Side-chain swaps in a nanobody modelled against IscX

The starting design was a 126-residue nanobody, modelled with all three CDR loops against a largely helical surface of the Fe-S assembly protein IscX from Rickettsiales. Nothing was measured in the lab, so all structures and effects described here are computed predictions.

Target sequence: MHWSDIEDIASKLEESYAEEEIPEYNLPYLQEMVLSLAGFDDHEVEVSDITLKQTLECWIDIRNGIN

Starting nanobody: QVQLVESGGGLVQAGDSLRLSCAASGRTSDILTVAWFRQAPGKEREFVAAIREHKGKTYYADSVRGRFTISKDNAKNTVNLRMNSLKSEDTAIYYCAALVEVSLYGPSRENGYDYWGQGTQVTVSS

Here is the predicted structure of the unmutated complex.
């Protein structure tokens, strides 16, 4: 998975962290969660805040069943 | 800062179509989602439709699904609402709103939106 695979990342986040609060105001913490996912391959890429926020939006949709 | 200006409102007959536009300016690269809300006289403001910057995913209130289409024109930096088969129940002030901070409640809750336009009146006569 790469940072551009936002939907796949969000699905893996919900799988791995289903019981945890989504860190809506802590982008560095979200980044650490993504870097820790099995199958993530973009550790060297500097991710933007907009990409992290879009990842959060997608994860929130999954948790709330809005797909 | 983001500024939003709605246009395209007016008086139309039931069954007509109308196109609203929302022009965004300022720090538009921060926008995550743009939405339309509406408020009829004596009623609470209600969600109409939203579109995300990411892949253009759209969301619609059940009352407008199949009749209204939200879209983004990247060249003009505008978000449009095409309203077909208008009914008297669609009479309202229509507001454009932009979300720049993530909202836990998704795109349909007005409290998550950070910037608002002044509104444009749509009146549907029978």
């Amino acid at each position: 998975m790469h940072w551009s695979d936002i939907e796949d990342i969000a699905s893996k986040l919900e799988e791995s962290y289903a019981e945890e609060e989504i860190p809506e105001y802590n982008l560095p913490y979200l980044q650490e969660m993504v870097l820790s996912l099995a199958g993530f391959d973009d550790h060297e890429v500097e991710v933007s805040d907009i990409t992290l926020k879009q990842t959060l939006e997608c994860w929130i949709d999954i948790r709330n069943g809005i797909n | 800062q983001v500024q939003l200006v709605e246009s395209g409102g007016g008086l139309v007959q039931a069954g007509d179509s109308l196109r609203l536009s929302c022009a965004a300016s300022g720090r538009t690269s921060d926008i995550l989602t743009v939405a339309w809300f509406r408020q009829a006289p004596g009623k609470e403001r209600e969600f109409v439709a939203a579109i995300r910057e990411h892949k253009g995913k759209t969301y619609y209130a059940d009352s407008v699904r199949g009749r209204f289409t939200i879209s983004k024109d990247n060249a003009k930096n505008t978000v449009n609402l095409r309203m077909n088969s208008l009914k008297s129940e669609d009479t309202a002030i229509y507001y454009c709103a932009a979300l720049v901070e993530v909202s836990l409640y998704g795109p349909s809750r007005e409290n998550g939106y950070d910037y608002w336009g002044q509104g444009t009146q749509v009146t549907v006569s029978s």

Numbering is sequential along each chain and follows no antibody scheme. In CDR1, Leu32 lay against the target's Ile50, Lys53 and Glu57, and Thr33 hydrogen-bonded to that glutamate. CDR2 faced acidic residues: Arg52 and Lys57 formed salt bridges with target Asp61, while His54 and Lys55 engaged target Glu7. In CDR3, Glu101 paired with target Lys53, Val102 rested on target Lys53 and Leu56, and Leu104 reached target Glu24 and Ile60. Each mutant was made from, and compared with, the best design up to that point, called the working design.

The first mutant, L104F, replaced the CDR3 leucine that lay against target Glu24 and Ile60 and made a backbone hydrogen bond to target Asn64. Predicted binding was essentially unchanged, and the swap was not kept. Phenylalanine covered the same residues without the hydrogen bond, while the binder's Lys57 lost its salt bridge and met target Asn67. The site appeared to have room for a ring without clearly gaining from it.

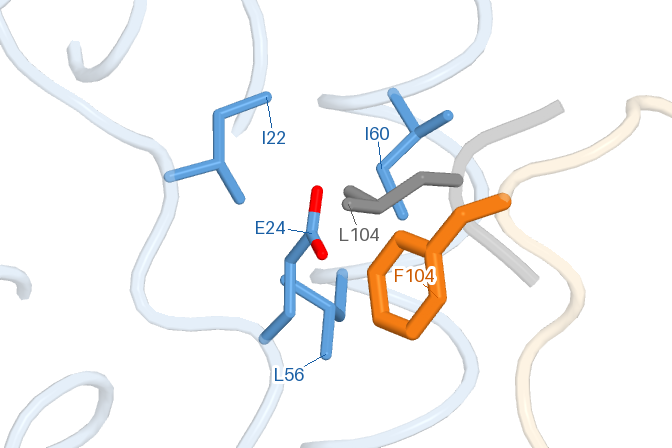
L104F beside target Ile22, Glu24, Leu56 and Ile60, with the old side chain in gray, the new one in orange and target residues in blue. Each close-up shows one of several predicted models, with close polar atoms joined by dashes; the text counts only contacts that most of the models share.

S29E/L32F/V102L/S103D altered CDR1 and CDR3 together. Leu32 and Val102 had flanked target Lys53, whereas Ser29 and Ser103 only grazed target Ile50 and Ile60, respectively. Predicted affinity decreased sharply, and no reliable complex emerged. Enlarging two packed side chains may have crowded the target helix, and the added acids may have been unwelcome on an acidic protein, but these effects could not be separated.

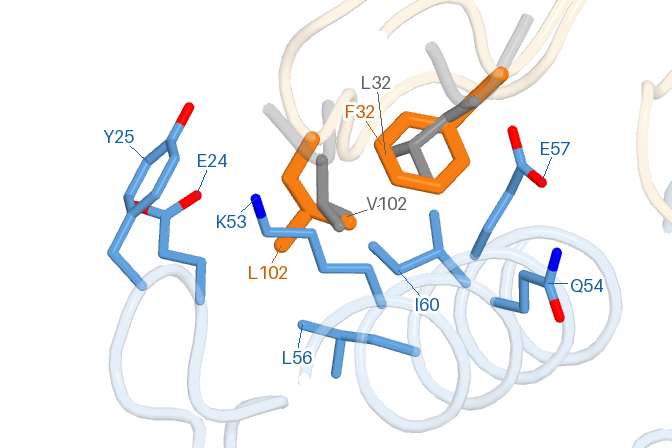
The V102L and L32F swaps, with target residues including Lys53, Leu56, Glu57 and Ile60.

L32Y changed only the CDR1 leucine seated on target Ile50, Lys53 and Glu57. This mutant underperformed badly in silico and could not be placed on the target with confidence. A long, rigid aromatic side chain probably did not fit where leucine nestled against the helix.

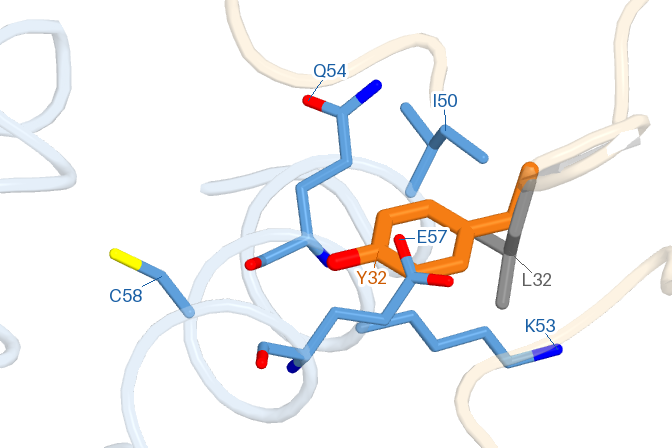
L32Y laid onto the earlier design's pose, near target Ile50, Lys53, Gln54 and Glu57.

H54L/K57R/L104F/R109Y spanned CDR2 and CDR3. His54 had rested on target Ile6 and Gln54 and hydrogen-bonded to target Glu7, and Lys57 had paired with target Asp61. Leu104 had covered target Glu24 and Ile60, while Arg109 had no lasting contact. The combination was predicted to boost binding and became the working design. Leu54 kept the histidine's packing without its hydrogen bond, Arg57 formed a salt bridge with target Glu7, and Phe104 extended to target Leu56. Tyr109 still had no steady partner. A nonpolar residue beside target Ile6 and a new charge pair could both have helped, though no single swap could be credited.

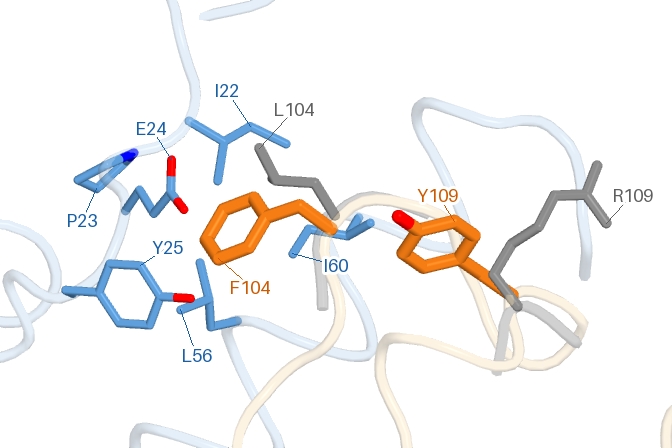
The L104F and R109Y swaps, with target residues including Glu24, Tyr25, Leu56 and Ile60.

In L99M, methionine replaced a CDR3 leucine that only brushed target Glu57. Predicted binding was stronger, and the swap was carried forward. Met99 was just as marginal to the interface, and the binder's Tyr59 lost a hydrogen bond to target Asp61, so the contacts did not explain the gain.

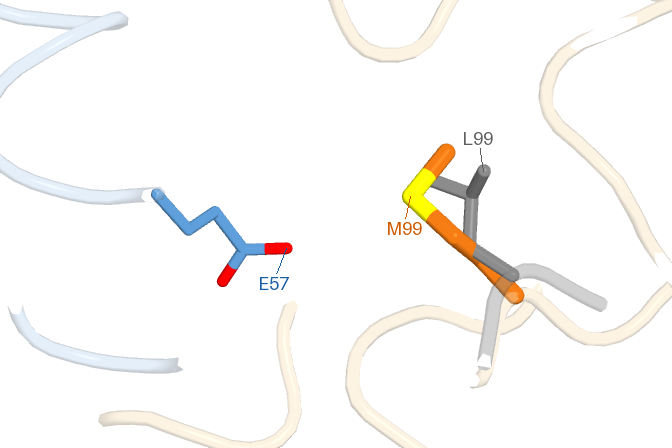
L99M near target Glu57.

T33S removed a methyl group from the CDR1 threonine that hydrogen-bonded to target Glu57. Predicted affinity decreased, and threonine was retained. Serine hardly reached the glutamate despite keeping a hydroxyl. Elsewhere, the binder's Val100 gained a backbone hydrogen bond to target Lys53, and its Pro107 lost contact with target Ile66. Threonine's branched shape may have held the hydroxyl in position for bonding.

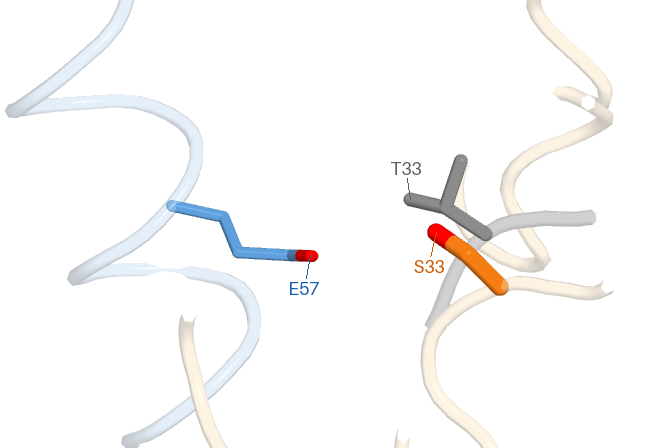
T33S beside target Glu57.

S29G/L32Y/Y59R/F104L involved all three loops. Ser29 had skimmed target Ile50, and Leu32 had sat on target Ile50 and Lys53. Tyr59 had lain against target Ile66 and hydrogen-bonded to its backbone, while Phe104 had covered target Glu24, Tyr25 and Ile60. Predicted binding was far weaker, with no dependable binding arrangement. L32Y had already done this alone and might have sufficed here, leaving the other swaps hard to judge.

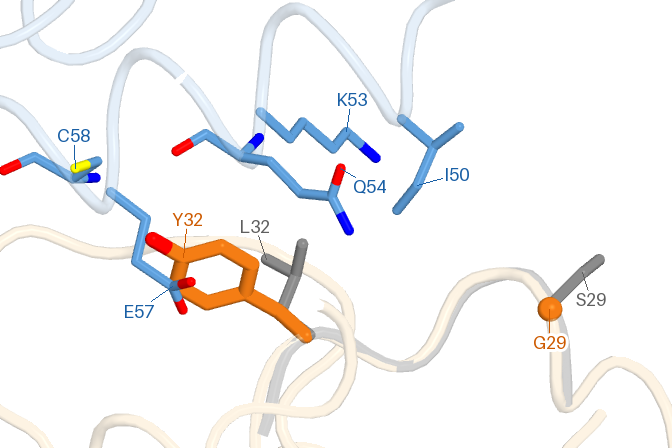
L32Y and S29G laid onto the earlier design's pose, with target residues including Ile50, Lys53 and Glu57.

V100E put an acid in place of a CDR3 valine at the fringe of target Lys53. The mutant performed about as well as the working design in silico and was set aside. Glu100 formed no salt bridge and remained peripheral, suggesting that it was poorly placed to use the lysine's charge.

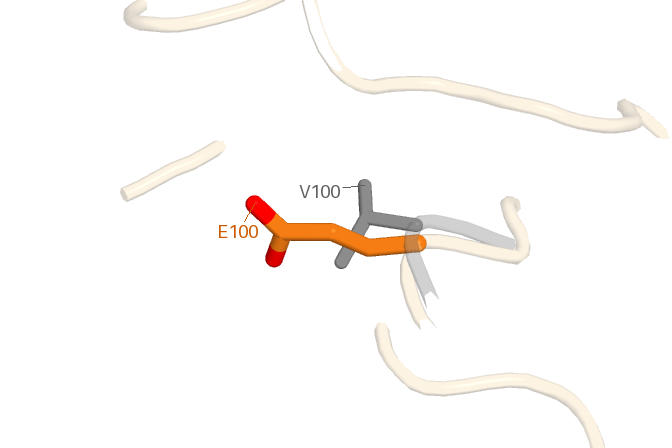
V100E, with no target residue close enough to be drawn.

G106W introduced tryptophan at a CDR3 glycine that made only glancing contact with target Ile66. The swap was predicted to diminish binding severely, and the modelled complex became unreliable. There may have been no room for an indole beside the target's C-terminal loop, or CDR3 may have needed a backbone shape that glycine adopts most easily.

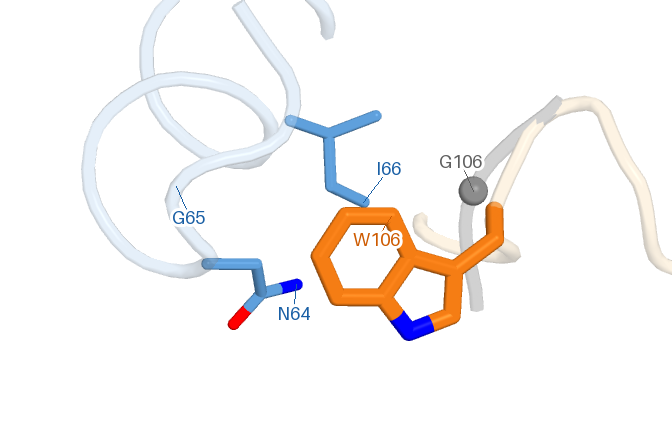
G106W laid onto the earlier design's pose, near target Asn64, Gly65 and Ile66.

T33N/Y59R/M99I/F104W replaced Thr33 and Met99, which had respectively hydrogen-bonded to and brushed target Glu57. It also changed Tyr59, which had engaged target Ile66, and Phe104, which had lain on target Glu24, Tyr25 and Ile60. Predicted affinity decreased steeply, leaving no trustworthy structure to inspect. Disturbing the threonine's hydrogen bond or putting a charge against the target's isoleucine were plausible causes, but neither was isolated.

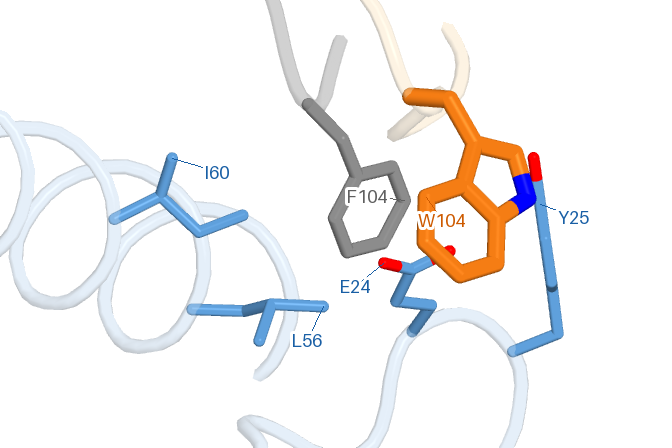
F104W laid onto the earlier design's pose, near target Glu24, Tyr25, Leu56 and Ile60.

V100F placed an aromatic ring at the CDR3 valine bordering target Lys53. It underperformed in silico and was dropped. Like valine and glutamate, phenylalanine scarcely met the lysine. The contacts offered no explanation, although the ring's bulk might have disturbed the loop itself.

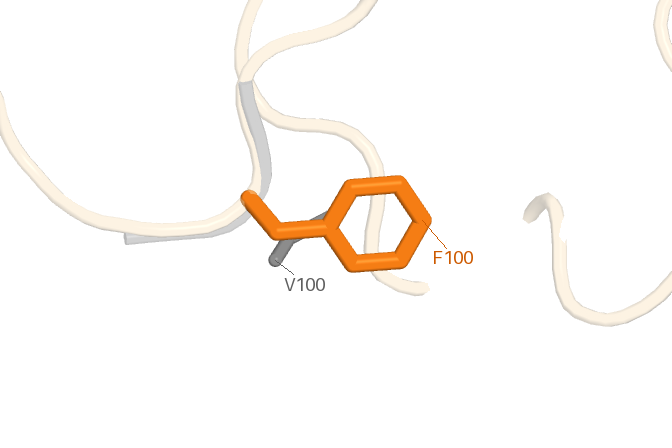
V100F, with no target residue near enough to appear.

Y59F removed the hydroxyl from the CDR2 tyrosine that rested on target Ile66 and hydrogen-bonded to its backbone. Predicted affinity held level, so tyrosine stayed. Phe59 preserved the packing, and the binder's Arg57 took up a hydrogen bond to the same backbone. The hydroxyl seemed dispensable, perhaps because a neighbor could stand in for it.

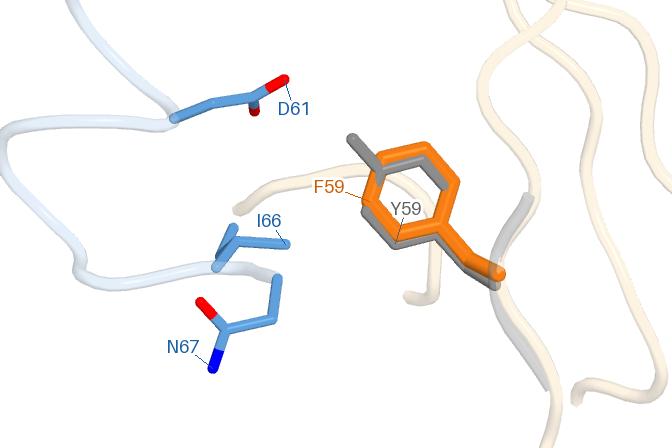
Y59F beside target Asp61, Ile66 and Asn67.

K55N shortened a CDR2 lysine that had begun in a salt bridge with target Glu7 but by now hardly contacted it. Predicted affinity increased, and this mutant became the working design. Asn55 both lay against the glutamate and hydrogen-bonded to it. A short, neutral donor at a suitable distance apparently served better than a flexible charged chain that had drifted from its partner.

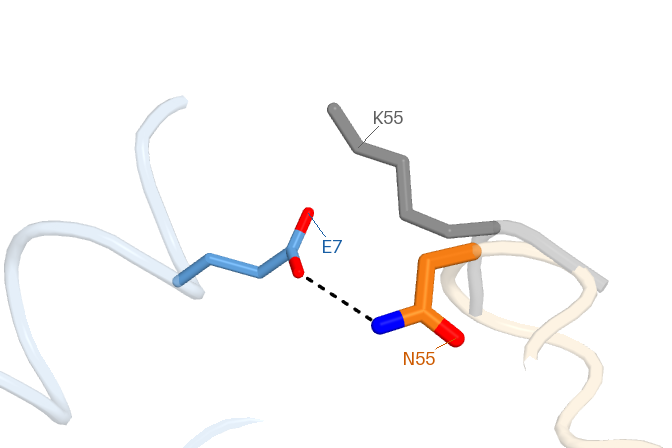
K55N beside target Glu7.

L32F exchanged the CDR1 leucine, now seated on target Ile50, Lys53 and Gln54, for phenylalanine. Predicted binding was much weaker, and no convincing complex was obtained. Since tyrosine had behaved similarly, the ring itself was the likely obstacle, with or without a hydroxyl. This swap might also have accounted for the result of S29E/L32F/V102L/S103D.

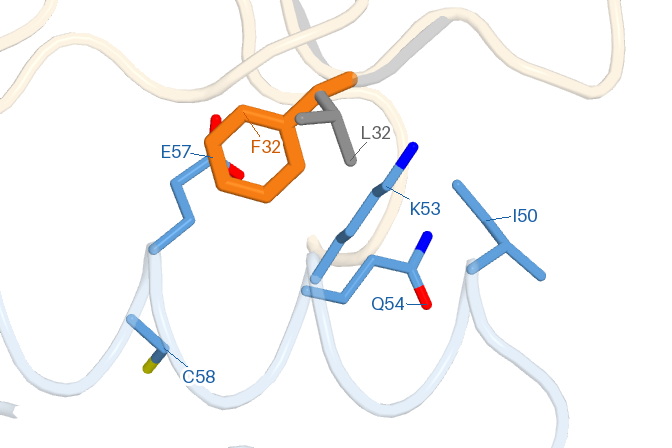
L32F laid onto the earlier design's pose, near target Ile50, Lys53, Gln54 and Glu57.

S29D added a negative charge at the CDR1 serine on the edge of target Ile50. It made no appreciable difference to predicted binding and was not adopted. Aspartate made the same slight contact, consistent with a position at the rim of the interface.

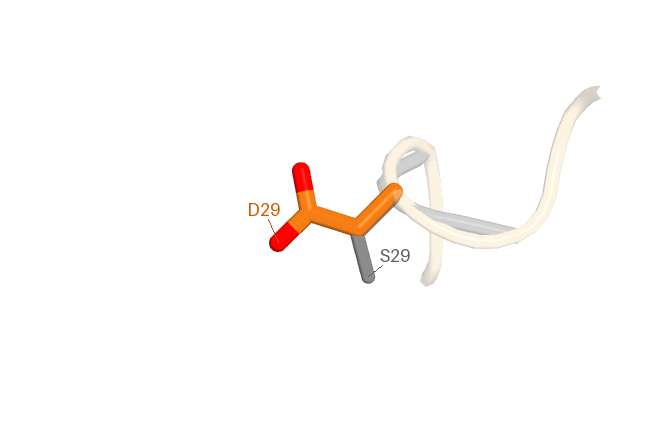
S29D, with no target residue within drawing range.

R52L substituted leucine for the CDR2 arginine that lay along target Glu57 and formed salt bridges with both it and target Asp61. The mutant underperformed by a wide margin in silico, and its placement on the target was uncertain. These acids sit one helical turn apart, where a guanidinium group can span them. Leucine probably left them facing a nonpolar surface with nothing to offset their charge.

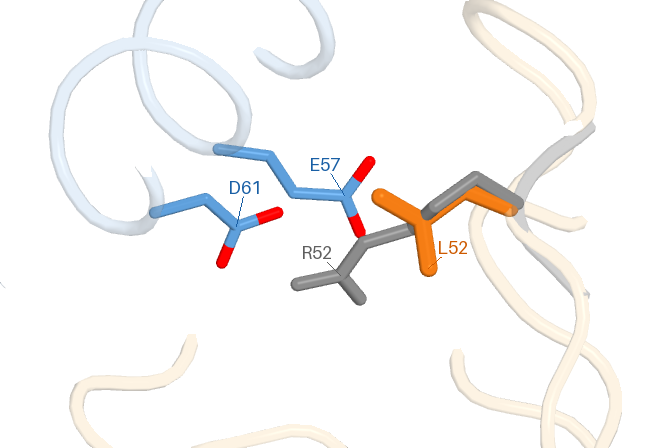
R52L laid onto the earlier design's pose, near target Glu57 and Asp61.

S29N/L32M/R52Q/F104I changed the peripheral Ser29 near target Ile50, along with Leu32 on target Ile50, Lys53 and Gln54. It also replaced Arg52, paired with target Glu57 and Asp61, and Phe104, which had contacted target Glu24, Ile60 and Asn64. Together the swaps were predicted to diminish binding greatly, and no credible complex resulted. Glutamine, like leucine, lacks the charge for the arginine's salt bridges, making R52Q a likely contributor, although the others could not be excluded.

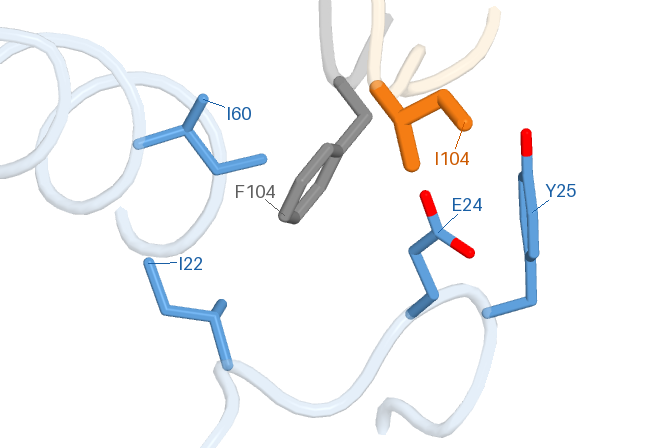
F104I laid onto the earlier design's pose, near target Ile22, Glu24, Tyr25 and Ile60.

The best design overall was the working design reached with K55N, which carried H54L/K55N/K57R/L99M/L104F/R109Y relative to the start. Its predicted binding was far stronger than that of the starting nanobody, and its interface was modelled with moderate confidence.

Final nanobody: QVQLVESGGGLVQAGDSLRLSCAASGRTSDILTVAWFRQAPGKEREFVAAIRELNGRTYYADSVRGRFTISKDNAKNTVNLRMNSLKSEDTAIYYCAAMVEVSFYGPSYENGYDYWGQGTQVTVSS

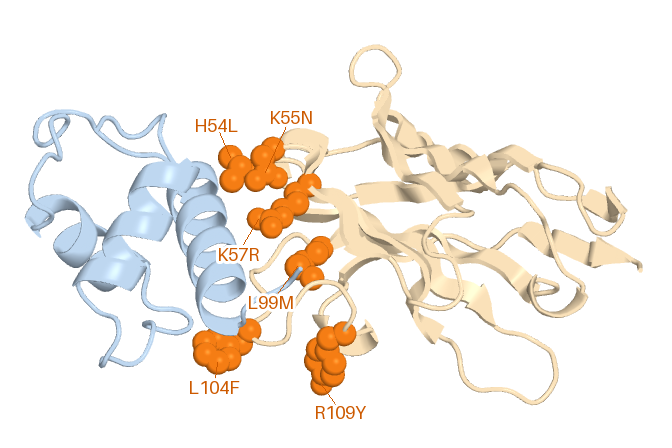
The whole final complex, with the target in pale blue, the binder in pale orange and the side chains that differ from the start as orange spheres.

Overall, the predictions favored a close fit along the target helix running from Ile50 to Asn64. At its center, they favored arginine at binder position 52 to bridge target Glu57 and Asp61, and threonine at 33 to hydrogen-bond to that glutamate. Binder position 32 suited the compact, nonpolar leucine, set against target Ile50, Lys53 and Gln54. The binder's Glu101 and Val102 supplied a salt bridge and packing around target Lys53, though neither was varied alone.

Around this core, the predictions favored asparagine at binder position 55 for target Glu7 and, for unclear reasons, methionine at 99. Either tyrosine or phenylalanine served at binder position 59 against target Ile66, and either leucine or phenylalanine at 104 against target Ile60. The binder's Leu54, on target Ile6, and Arg57, finally resting on target Asn67, were supported only as part of a group that included Tyr109. Acids at binder positions 29 and 100 brought no predicted benefit. The changes to avoid, by these predictions, were aromatic rings at binder position 32, tryptophan at 106 and loss of the arginine at 52, followed by the less damaging serine at 33 and phenylalanine at 100.